Side-chain replacements in an antibody Fv against a DjlA domain protein

The target is a gammaproteobacterial protein containing a co-chaperone DjlA N-terminal domain: MSIASLSGILKIFSGSEPSAEEQAQLAKEVMLMTLARATASDTNIKDIEIEKVREVLLARTGDDFSSSEIRVAANSELYEKAPLDKYLSTSAKQMSSADRVSIAQALAEVIQADGRVSNPEINFFNACVSALGITAAELMGLNGES

The starting Fv is: VH: QVQLQESGAELVRPGASVKLSCKASGYTSTRNVFNWVKQRPGQGLEWIGNIATSNGKTNYNQKFKDKATLTVDKSSNTAYIQLSSPTSEDSAVYYCTRLLYLIMYWGQGTTLTVSA VL: DIQLTQSPALMSASPGEKVTMTCSASSSDIVIYWYQQKPRSSPKPWIYLTSFLASGVPARFSGSGSGTSYSLTISSMEAEDAATYYCQQNSDYPPTFGGGTKLELK

The site comprises helical residues within 52–60, 105–113 and 119–143, together with the loop from D114 to S118. Numbering is sequential along each chain, and antibody residues are labelled heavy or light; all others belong to the target. Every structure and outcome here is a prediction, with no measured affinity behind it. Each step modifies the incumbent, the best design so far. The starting design is not reliably placed on the target.

1. The first step pairs heavy L102→R in CDR-H3 with light L49→K in CDR-L2. Neither leucine has contacts that can be assigned. The predicted effect is negative. With both positive charges added, the binding position remains uncertain, so no structural reason can be given.

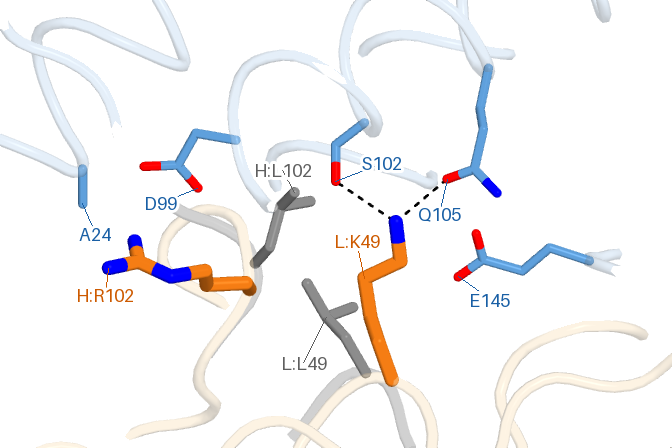
Heavy L102→R and light L49→K with target D99, S102 and Q105, the old binder overlaid on the new pose; old side chains are gray, new ones orange and target residues blue. Here and below, any dashes link polar atoms that lie close in one sampled model; a bond that most other predictions lack is treated as absent in the text.

2. Heavy Y101→K in CDR-H3 accompanies light D29→Y in CDR-L1, both at positions with no known partners. The variant is predicted to bind worse. It too lacks a dependable pose, and the replacements cannot be judged separately.

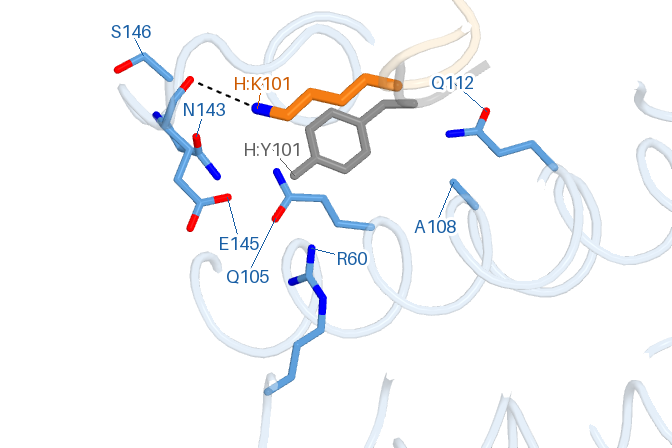
Heavy Y101→K with target R60, Q105, A108 and Q112.

3. Light L49→E is combined with light N90→L in CDR-L3, again without established contacts. Predicted affinity decreases. Adding an acid and removing an amide leaves the pose unresolved and the cause unclear.

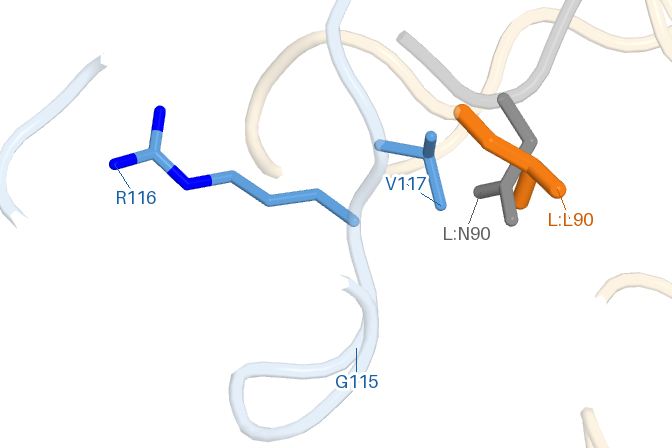
Light N90→L with target G115, R116 and V117.

4. Light N90→D and light S91→R put opposite charges on CDR-L3 neighbours whose partners are still undefined. The pair is predicted to be deleterious. No trustworthy interface emerges to explain why.

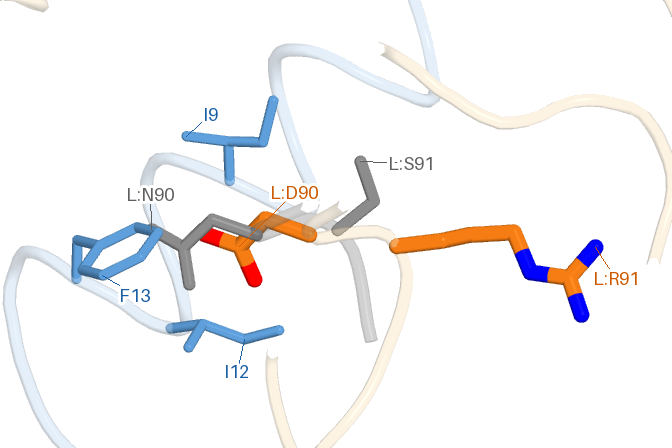
Light N90→D and S91→R with target I9, I12 and F13, the old binder overlaid on the new pose.

5. Light F52→K exchanges a CDR-L2 aromatic ring, also without assigned contacts, for a flexible amine. The modelled interaction gets stronger, and this variant becomes the incumbent. The Fv now has a defined pose, with the lysine just grazing target N126. A polar side chain may suit this neighbour better, although so faint a contact hardly explains the gain.

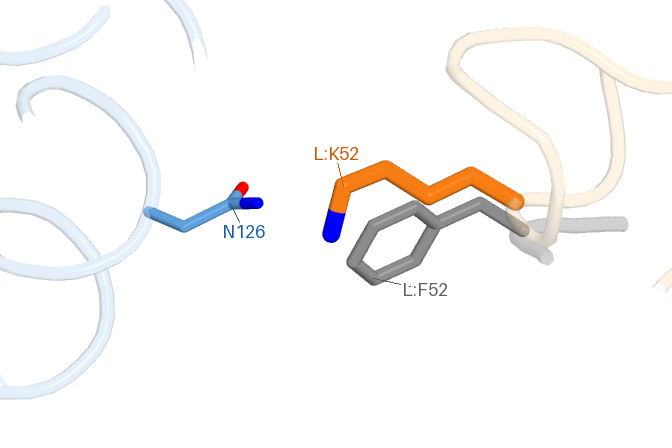
Light F52→K with target N126.

6. Heavy Y101→L alters a tyrosine that, in the incumbent, hydrogen-bonds to R60, lies against Q105, A108 and E109, and bonds through its backbone to Q112. Predicted affinity falls sharply. The pose becomes uncertain again. Leucine has neither the broad ring nor the hydroxyl, which probably anchor the loop together.

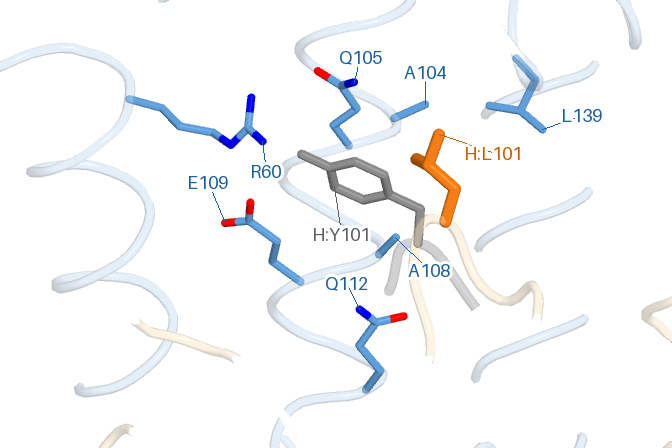
Heavy Y101→L with target R60, Q105, A108, E109 and Q112.

7. Heavy L99→F and light L49→D replace leucines resting on Q112 and I122, respectively. The predicted effect is strongly negative. The Fv loses its defined placement. The ring may crowd Q112, or the carboxylate may be poorly accommodated beside nonpolar I122; either could be responsible.

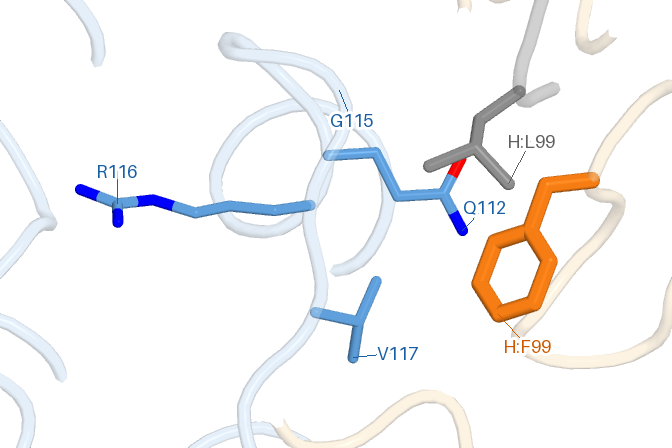
Heavy L99→F with target Q112, G115, R116 and V117.

8. Heavy R31→I in CDR-H1 comes with light P95→H in CDR-L3. The arginine forms a salt bridge with E55 but presses against the like charge of target K52; the proline has no persistent contact. The pair is predicted to be highly beneficial and is carried forward. Isoleucine packs against target K52, V56 and A113, while histidine hydrogen-bonds to the G115 backbone. Light N90 gives up its own bond to that backbone and its contact with R116. Meanwhile heavy S54 bonds to target K52, the light I30 backbone bonds to N119, and light V31 meets V117. Relief of charge repulsion and the histidine's new bond are both plausible contributors.

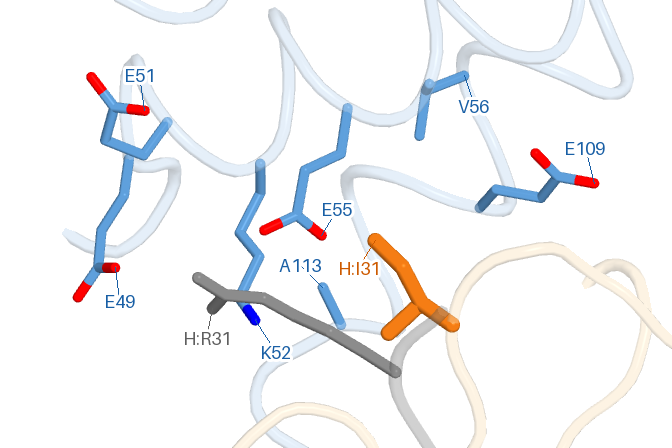
Heavy R31→I with target K52, E55, V56 and A113.

9. Heavy Y101→L returns, now with light N90→L. The tyrosine has the partners described in step 6, and the asparagine shares a backbone-to-backbone hydrogen bond with V117. This variant is predicted to bind far worse. Heavy L101 retains Q105 and the Q112 bond but loses R60, A108 and E109, and heavy L102 leaves I111. Light L90 keeps the V117 bond, while light D29 gains bonds to N119 and light H95 touches R116. Step 6 makes the missing tyrosine the likelier cause.

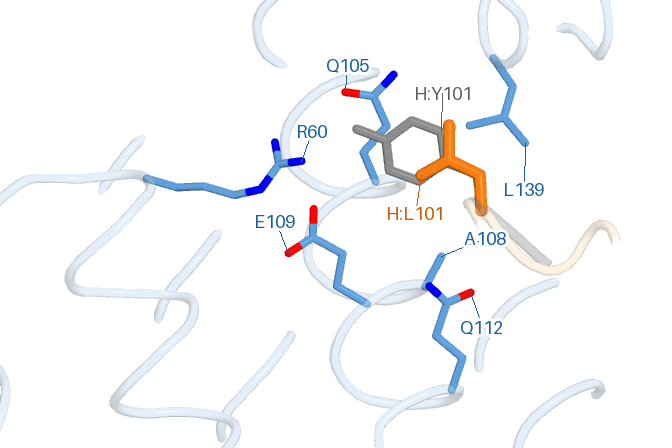
Heavy Y101→L with target R60, Q105, A108, E109 and Q112.

10. Heavy I103→V in CDR-H3 and light I30→V in CDR-L1 each remove one carbon. The former isoleucine touches M140; the latter bonds to N119 through its backbone. Predicted affinity increases, giving a new incumbent. Heavy V103 only brushes N143, light V30 preserves its bond, and heavy I31 loses contact with target K52 and V56. These contacts do not account for the improvement.

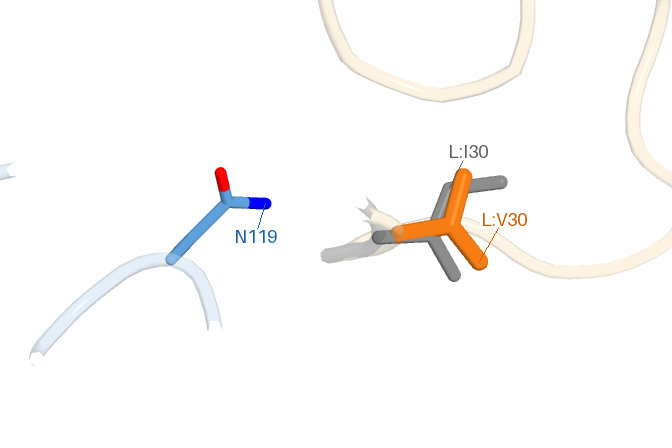
Light I30→V with target N119.

11. Heavy L99→R and heavy L102→K introduce positive charges into CDR-H3. The first leucine rests on Q112; the second packs against A108, I111 and F125, with a backbone bond to Q112. The modelled interaction gets much weaker. No reliable pose survives. Burying charge against this largely nonpolar surface is probably costly, though neither replacement is tested alone.

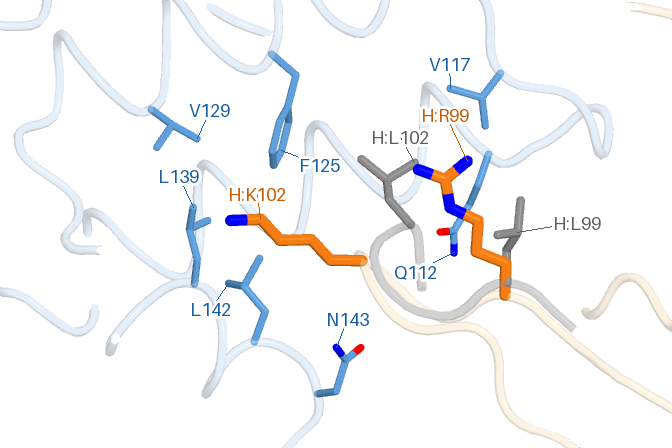
Heavy L99→R and L102→K with target Q112, V117 and F125, the variant overlaid on the earlier pose.

12. Light L49→V shortens a side chain that now touches both I122 and F125. The replacement is predicted to be neutral, so leucine stays. Valine keeps I122 but not F125, and heavy L102 gains contact with I122. The patch apparently tolerates a smaller aliphatic residue here.

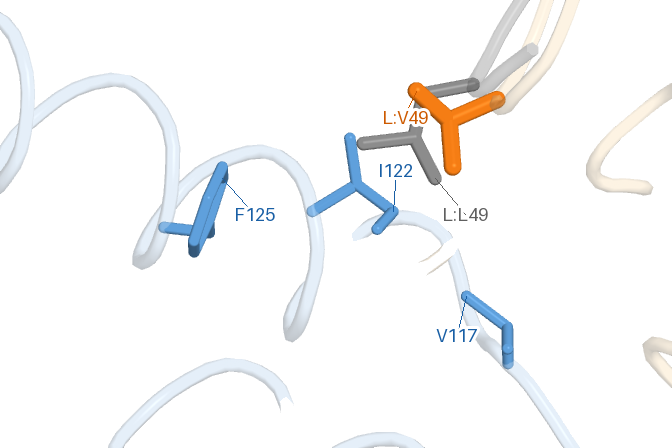
Light L49→V with target V117, I122 and F125.

13. Heavy V33→P in CDR-H1 is paired with heavy L102→Y. The valine lies on G115, and the leucine on A108, I111 and F125, its backbone bonded to Q112. The combination is predicted to be severely deleterious. Proline still touches G115. Tyrosine contacts Q112, V117 and F125 and hydrogen-bonds to E121, but loses A108, I111 and the backbone bond. Heavy Y101 also loses E109 and its Q112 bond, and light K52 loses a hydrogen bond to N126, although light N90 gains packing on V117. The larger ring may displace CDR-H3, or proline may distort CDR-H1.

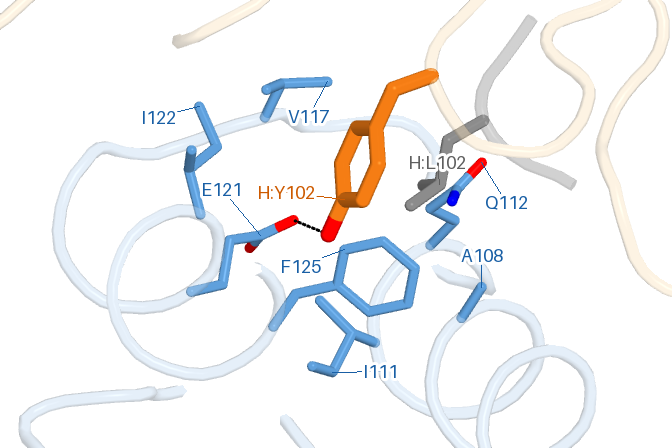
Heavy L102→Y with target A108, I111, Q112, V117, E121 and F125.

14. Light N90→Q lengthens the residue whose backbone pairs with that of V117. The predicted effect is negative. That bond persists and light H95 gains contact with R116, so the contacts leave the loss unexplained.

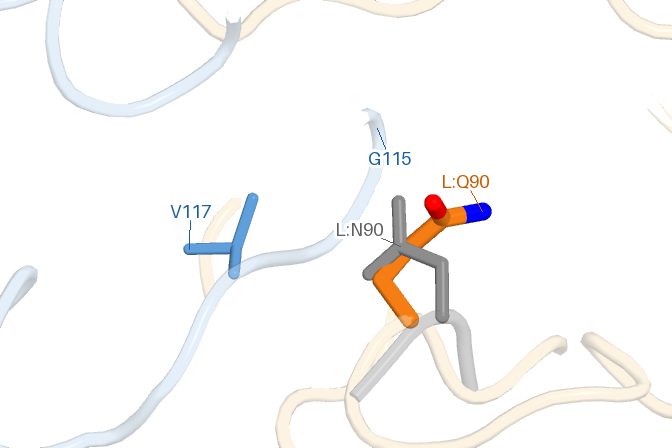
Light N90→Q with target G115 and V117.

15. Heavy S54→R in CDR-H2 replaces a serine hydrogen-bonded to target K52. Predicted affinity is essentially unchanged, and serine is retained. Arginine packs against E55 and forms a salt bridge with it; heavy Y27 gains a bond to E109 as heavy S29 loses contact there. The new polar interactions seem merely to offset the old.

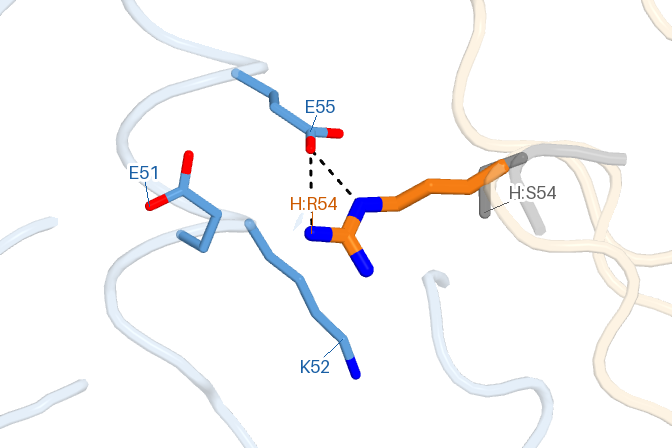
Heavy S54→R with target E51, K52 and E55.

The best design comes from step 10. It carries heavy R31→I and I103→V with light I30→V, F52→K and P95→H, has a confidently modelled interface, and is predicted to bind far better than the start.

Its sequence is: VH: QVQLQESGAELVRPGASVKLSCKASGYTSTINVFNWVKQRPGQGLEWIGNIATSNGKTNYNQKFKDKATLTVDKSSNTAYIQLSSPTSEDSAVYYCTRLLYLVMYWGQGTTLTVSA VL: DIQLTQSPALMSASPGEKVTMTCSASSSDVVIYWYQQKPRSSPKPWIYLTSKLASGVPARFSGSGSGTSYSLTISSMEAEDAATYYCQQNSDYPHTFGGGTKLELK

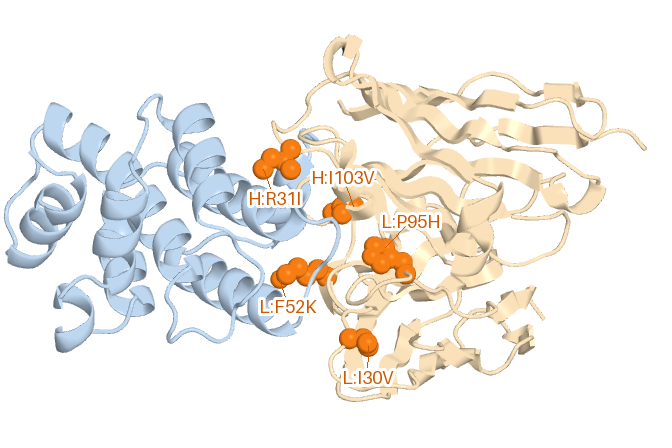
The final complex, with the target pale blue, the binder pale orange and side chains that differ from the start as orange spheres.

The predictions favor a CDR-H3 seated on the helix around A108 and Q112. Heavy Y101 has the clearest support, offering a ring for packing and a hydrogen bond to R60. Leucines at heavy 99 and 102 suit Q112 and the A108, I111 and F125 patch, while leucine or valine at light 49 covers I122. Light V30 and V31 meet N119 and its neighbours, and light N90, S91, Y93 and H95 hydrogen-bond to the target backbone from D114 to V117. At the margins, the models prefer lysine to phenylalanine at light 52 and, as a pair, a nonpolar heavy 31 with histidine at light 95.

They disfavor leucine at heavy 101 and glutamine at light 90. On the evidence of paired replacements, they also argue against charged or aromatic residues at heavy 99 and 102 and charges at light 49. An added salt bridge does not by itself raise predicted affinity.